# Fitting a minibinder to an archaeal GIY-YIG nuclease

The target is a GIY-YIG nuclease family protein from a Methanomassiliicoccales archaeon: MRSSPGAYVLVVHLSAPAAIGVGSLGPISLEEGHYLYCGSAQAGLMPRLARHMRPDKKKHWHIDFLTCAGSALGALVLKGGKDTECRLADAVSDIPGVEPVGRGFGSSDCGCPTHLFHVRNDVPLSTVLDVLRSSFPNGDLNGQSI

The starting binder has 84 residues: MDYLLRFKVKIDGKEVILEGIPVMPLGDSPDEILFPLKYKEGKIVIVTLELENGKVKPEKAKIIPFEKIENLDEGTPIEVELLN

In silico complex, binder last:
Amino acid sequence: MRSSPGAYVLVVHLSAPAAIGVGSLGPISLEEGHYLYCGSAQAGLMPRLARHMRPDKKKHWHIDFLTCAGSALGALVLKGGKDTECRLADAVSDIPGVEPVGRGFGSSDCGCPTHLFHVRNDVPLSTVLDVLRSSFPNGDLNGQSI
Amino acid sequence: MDYLLRFKVKIDGKEVILEGIPVMPLGDSPDEILFPLKYKEGKIVIVTLELENGKVKPEKAKIIPFEKIENLDEGTPIEVELLN
Repeated sequence: MRSSPGAYVLVVHLSAPAAIGVGSLGPISLEEGHYLYCGSAQAGLMPRLARHMRPDKKKHWHIDFLTCAGSALGALVLKGGKDTECRLADAVSDIPGVEPVGRGFGSSDCGCPTHLFHVRNDVPLSTVLDVLRSSFPNGDLNGQSI
Repeated sequence: MDYLLRFKVKIDGKEVILEGIPVMPLGDSPDEILFPLKYKEGKIVIVTLELENGKVKPEKAKIIPFEKIENLDEGTPIEVELLN
């Protein structure tokens, strides 16, 4: 997991409402609260996740605009590539209490409407993450430790 | 499950209270989780926490500079205290 390719669900917290300009997507209005972003890293999960946690970076991906406006808290990870990322996004989209954010956010390489989701503020984050974990009970890791 | 961890870390003689969601695998029963932190002047370090039967073992915590993440065995023991 640490340096292997993988997919992830990044948890980002936004402490106040914000409007962010997201490159070619244009402006997106964001409520405060927790966001789930589905991504993948072919060169290594940990370097990618560490970059998301840095507040000071040049914005390259759509997610960079969000992580600079808020704080990346952590991630749930799964071994696999871009196809796994799309399956994660599908799974998150089915969780009661999450809402899609931004058409085309992070999803240009697949048919998903978006890879960014907002957790409704009246739904506990832990409940959403428990449902997500139950959707992948065997993990991806095949005995591999984090 | 409560994904939000709070813990106290002693780094360079200073105690810091940290709160966040660790990096952990999807699925059941991980035996290790990672907690990236911003430490000094933009430096990132990784605190590794071992789990046994789903419980964090703070006495086995290690810290490693981010640039050495591929060699977690090179981590240095560190004092941590779980607060939740």

The site has three parts. A target strand, L73 to L78, pairs with the backbone of binder residues 21 to 26. On one side, a target helix presents M46, L49, A50 and M53. On the other, a second helix runs from S126 to R133.

Every structure and binding outcome here is computed, not measured. Each candidate mutates the current lead and is compared with it.

## The strand and its flanking helices

Does L26→W help or hurt?

Prediction: it hurts. Binder L26 sits in a loop, nestled among target L76, L78, L132, R133 and F136, and forms a backbone hydrogen bond with V77. Tryptophan keeps those side-chain neighbors and adds target V9 and L88, but loses the bond. Its bulk may push the backbone out of position.

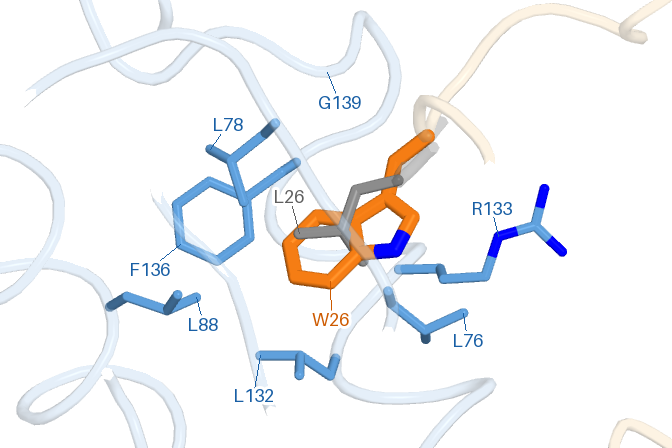
L26→W beside target L76, L78, L132 and F136, with the old side chain gray, the new one orange and target residues blue. Dashes in these pictures mark polar contacts in a single prediction; the discussion ignores those that don't recur across predictions.

Would you keep the F66→Y variant or drop it?

Prediction: keep it; binding improves. In another binder loop, F66 rests on target M46, P47 and A50. Tyrosine lies against A50, M53 and R54 and hydrogen-bonds to the M53 backbone, while binder E70 picks up target P47. A few contacts disappear elsewhere, so the cause is hard to isolate. Y66 joins the current lead.

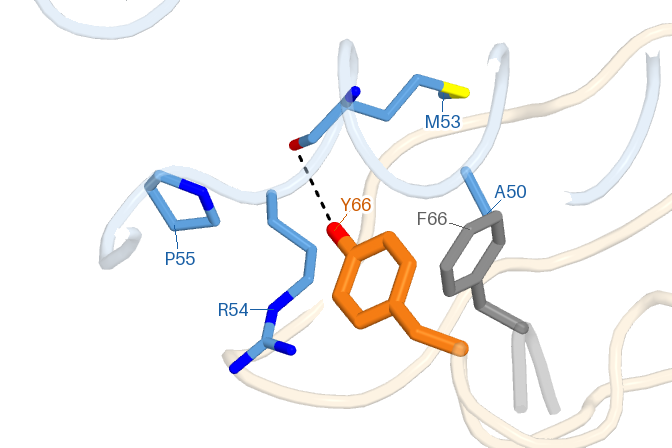
F66→Y near target A50, M53 and R54, with the old binder laid onto the new pose.

With M24→P/L26→M in the binder, would the complex be more or less stable?

Prediction: much less stable. Binder M24 normally makes backbone hydrogen bonds with target A75 and V77. Both vanish, as do those from binder residues 22 and 26, and the pose shifts. Proline has no backbone NH to donate, which makes it the likelier culprit, though this pair cannot prove it.

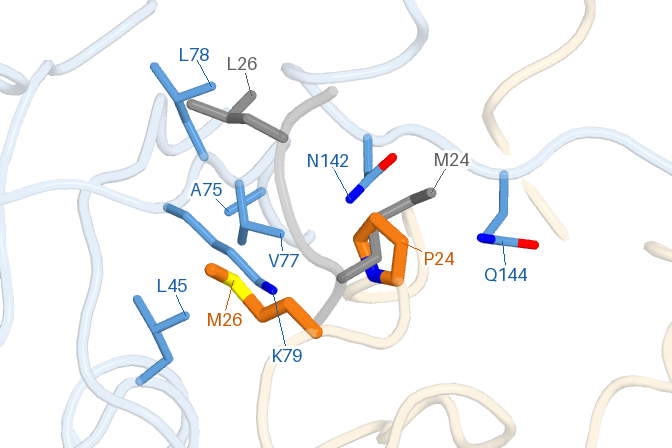
M24→P/L26→M near target A75, V77 and L78, with the old binder laid onto the new pose.

Is it true that Y3→A/L4→E would leave binding unaffected?

Prediction: no, binding would drop sharply. Near the binder's N-terminus, Y3 lies across target S126, L129, D130 and R133 and hydrogen-bonds to D130, while L4 only grazes target L73. The double mutant cannot be placed reliably on the target. Losing the ring is a plausible cause, but the new charge could also matter.

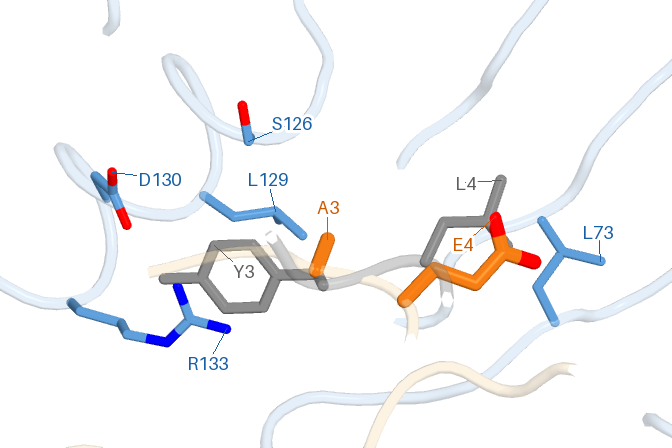
Y3→A/L4→E with target L73, L129, D130 and R133.

Does Y66→N help or hurt?

Prediction: it hurts. Asparagine gives up the tyrosine's contacts with target A50 and M53 and only brushes R54. The pose moves, and binder I21 loses its backbone bond to target L73. A short polar amide may be a poor match for this largely nonpolar patch.

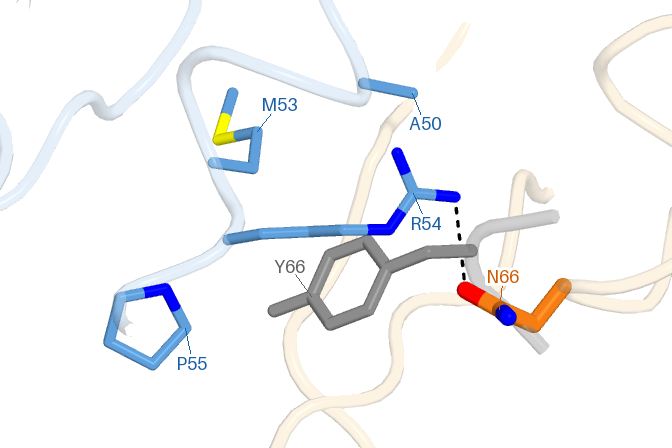
Y66→N beside target A50, M53, R54 and P55.

## The pocket at the end of the strand

Is the L26→E variant one to keep or drop?

Prediction: drop it; binding suffers. Glutamate abandons the leucine's pocket and touches target I146 instead. The binder shifts, and its residues 22, 24 and 26 lose their backbone bonds to the target strand. Burying a charge among leucines and a phenylalanine is probably too costly.

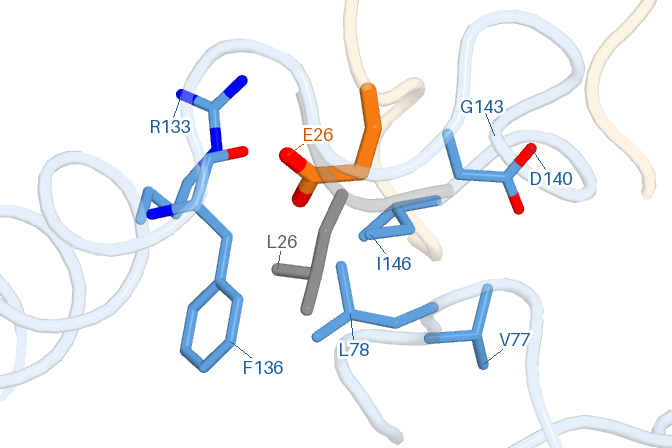
L26→E with target L78, F136 and I146, the old binder laid onto the new pose.

Would L26→N make the complex more or less stable?

Prediction: less stable. Asparagine also leaves the pocket, making only slight contact with target N142. The pose changes, and binder P22 and M24 lose their bonds to target A75. Even a neutral polar group seems ill suited to this greasy hollow.

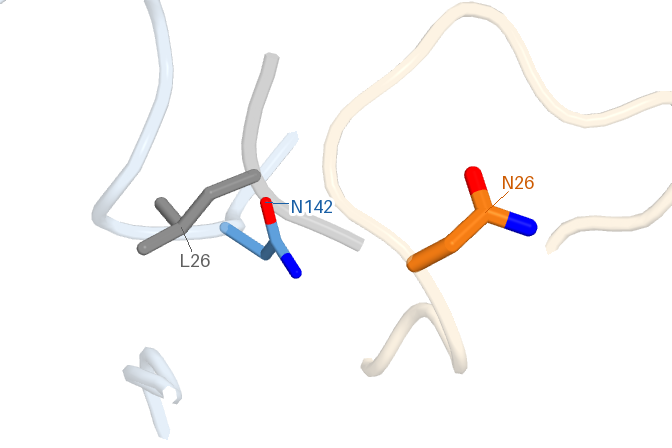
L26→N near target N142, with the old binder laid onto the new pose.

Is it true that P22→G/L26→P would leave binding unaffected?

Prediction: yes, essentially unaffected. The pose does change, with binder P26 leaving the pocket for target L45 and V77. Binder G22 keeps the proline's backbone bond to target A75 and adds one to L73, while binder D2 and L5 meet target I146. These gains may offset the lost pocket. The current lead stays.

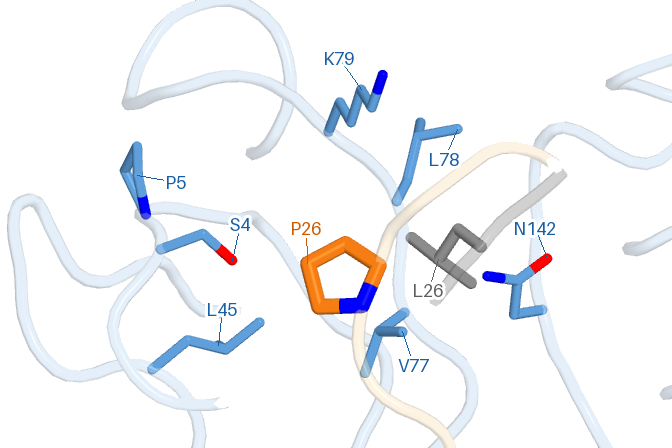
L26→P near target L45 and V77, with the old binder laid onto the new pose.

## Around the M46 helix

Does P25→S/I69→R help or hurt?

Prediction: it hurts. Binder strand position 25 hardly touches the target with either residue. In the loop, binder I69 covers target M46, P47 and A50, whereas arginine keeps only P47. A charged side chain may cover this nonpolar surface poorly, but binder P22 also loses its bond to target A75, and neither mutation is tested alone.

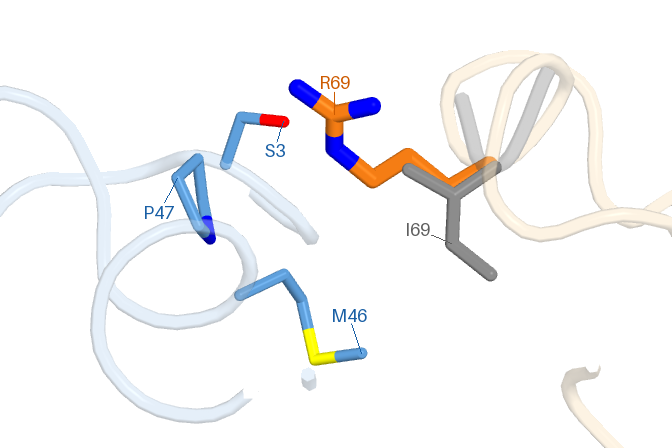
I69→R beside target S3, M46 and P47.

Would you keep P36→L or drop it?

Prediction: keep it; binding improves. From a binder strand, P36 touches target L49 and M53. Leucine holds both and reaches M46, probably filling this hydrophobic face more completely. Binder L34 also regains target M46, and binder G27 and K38 form hydrogen bonds to target R133 and S71, respectively. L36 enters the current lead.

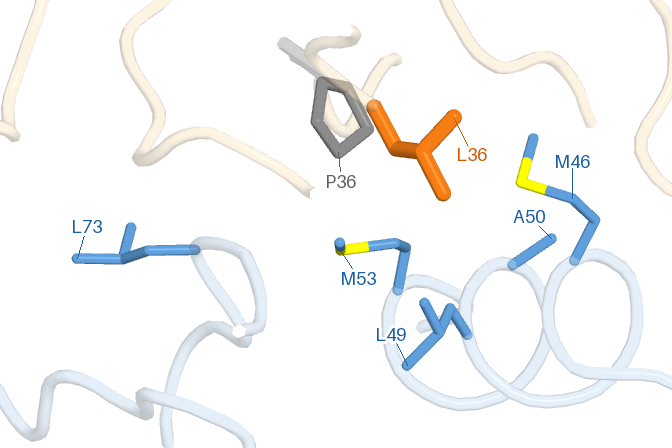
P36→L against target M46, L49 and M53.

## The R133 helix and the rim

If D28→S went in, would the complex be more or less stable?

Prediction: about equally stable. Binder D28 lies in a loop, skimming target R133 and P137. Serine's backbone gains a hydrogen bond to R133 just as binder G27 loses one, which looks like an even trade. The mutation is not retained.

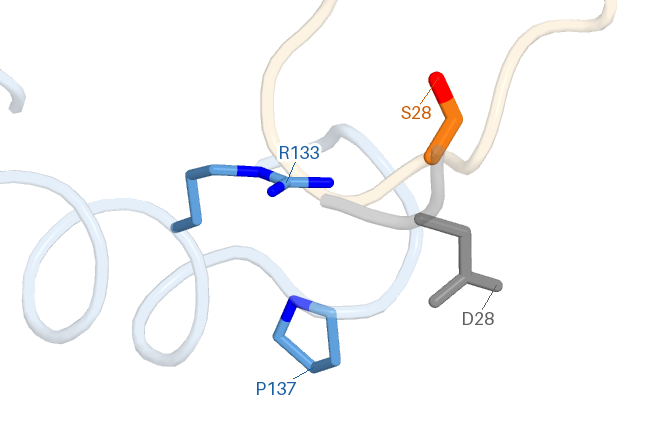
D28→S near target R133 and P137.

Would Y3→L/E70→G leave binding unaffected?

Prediction: no, binding would drop. Binder L3 touches target L76 and L129 but cannot make the tyrosine's hydrogen bonds to D130 and R133. Binder position 70, meanwhile, lets go of target P47. Either loss could matter, though both candidates that remove Y3 are predicted to bind less well.

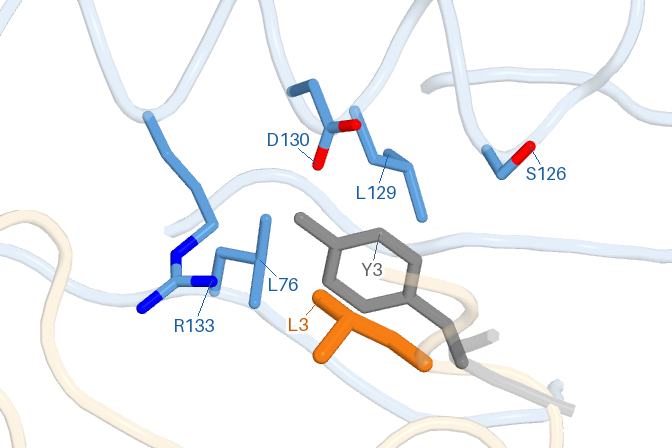
Y3→L with target L76, L129, D130 and R133.

Does E32→Q help or hurt?

Prediction: neither. Binder E32, on a strand, forms a salt bridge with target R2 in the starting design but has no lasting contact in the current lead. Glutamine has none either, so removing the charge presumably costs little. E32 stays.

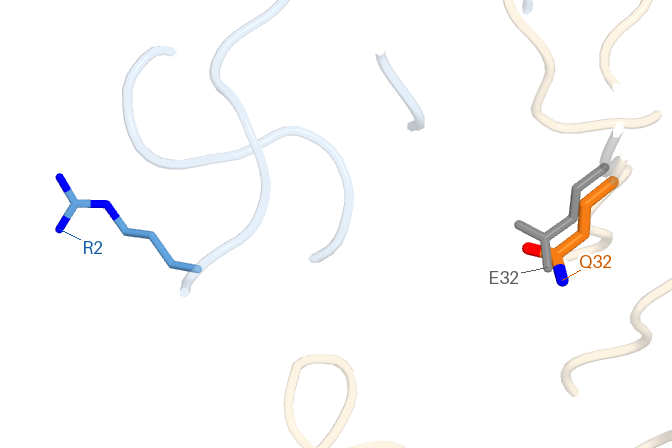
E32→Q near target R2.

## The loops at the edges of the site

Is Y66→A worth keeping, or should it go?

Prediction: either way; binding doesn't shift. Alanine still touches target A50 and R54 but loses M53 and the hydrogen bond. So the ring appears dispensable, at least with binder L36 present, and the contacts do not fully explain tyrosine's earlier edge over phenylalanine. The current lead keeps Y66.

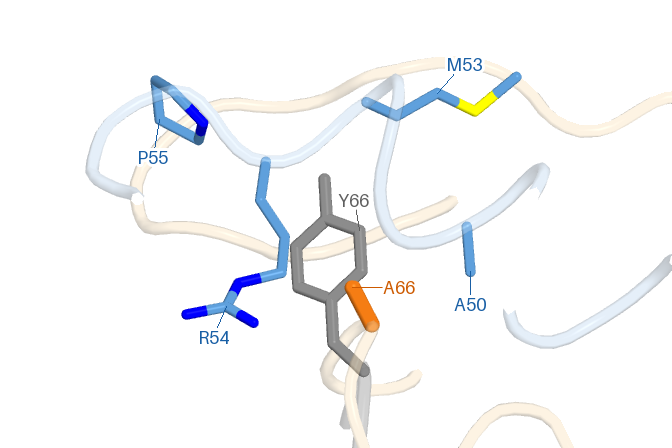
Y66→A beside target A50, M53 and R54.

Would D28→K/I69→V make the complex more or less stable?

Prediction: more stable. Binder K28 has no persistent target contact, where aspartate had only a faint one, and V69 covers the same target M46, P47 and A50 as isoleucine. Binder G27 even loses its bond to target R133. The contacts do not account for the gain, and neither mutation can claim it alone. Both join the current lead.

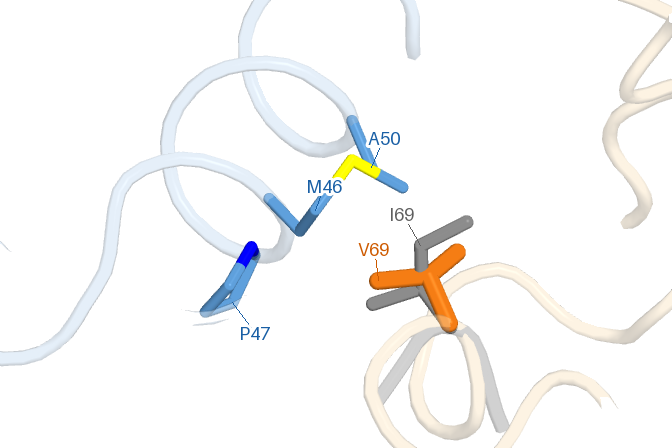
I69→V against target M46, P47 and A50.

Is it true that L26→M would leave binding unaffected?

Prediction: yes, essentially unaffected. Methionine fills the pocket, trading target R133 for V9 and L88, and preserves the backbone bond to V77. A flexible hydrophobic chain seems to fit without disturbing the strand. L26 stays, but the result points to P24 as the main problem in M24→P/L26→M.

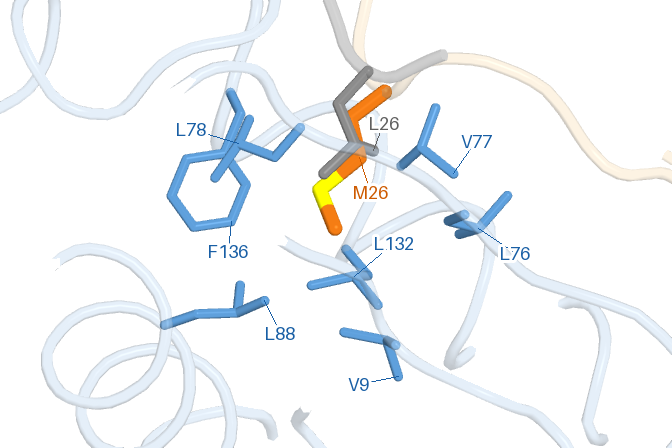
L26→M among target V9, L76, L78, L88, L132 and F136.

Does L4→Q help or hurt?

Prediction: it hurts. Binder L4 only grazes target L73, and glutamine makes no consistent contact. So small a change hardly explains the result; leucine may help hold the N-terminal loop in place. The current lead stands.

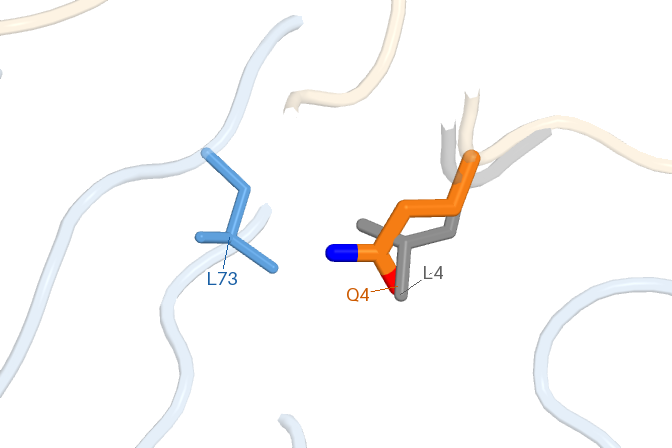
L4→Q near target L73.

## What this target wants

The best design overall carries D28→K/P36→L/F66→Y/I69→V: MDYLLRFKVKIDGKEVILEGIPVMPLGKSPDEILFLLKYKEGKIVIVTLELENGKVKPEKAKIIPYEKVENLDEGTPIEVELLN

It ranks far above the start in predicted binding, with a confidently modelled interface.

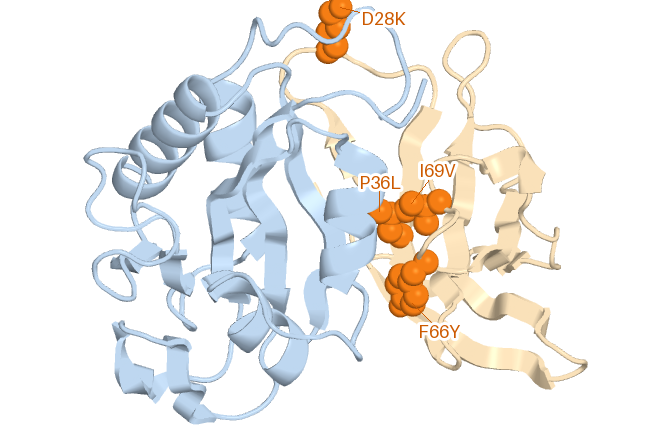
The final complex, with the target pale blue, the binder pale orange and side chains that differ from the start as orange spheres.

The predictions favor intact backbone pairing between binder residues 21 to 26 and target L73, A75 and V77, which argues against proline at 24. For the pocket around target L76, L78, L132 and F136, they favor leucine or methionine at binder 26 over tryptophan, glutamate or asparagine. Proline there breaks even only alongside G22, in a different pose.

On the target's M46 helix, the predictions favor nonpolar cover: leucine at binder 36, and valine or isoleucine at 69. Binder 66 accepts tyrosine or alanine, while asparagine does worse. Against target D130 and R133, tyrosine at binder 3 is the safest choice, with leucine kept at 4, although Y3 is never changed alone. Binder 28 and 32 sit at the rim and appear to have room for different polar side chains.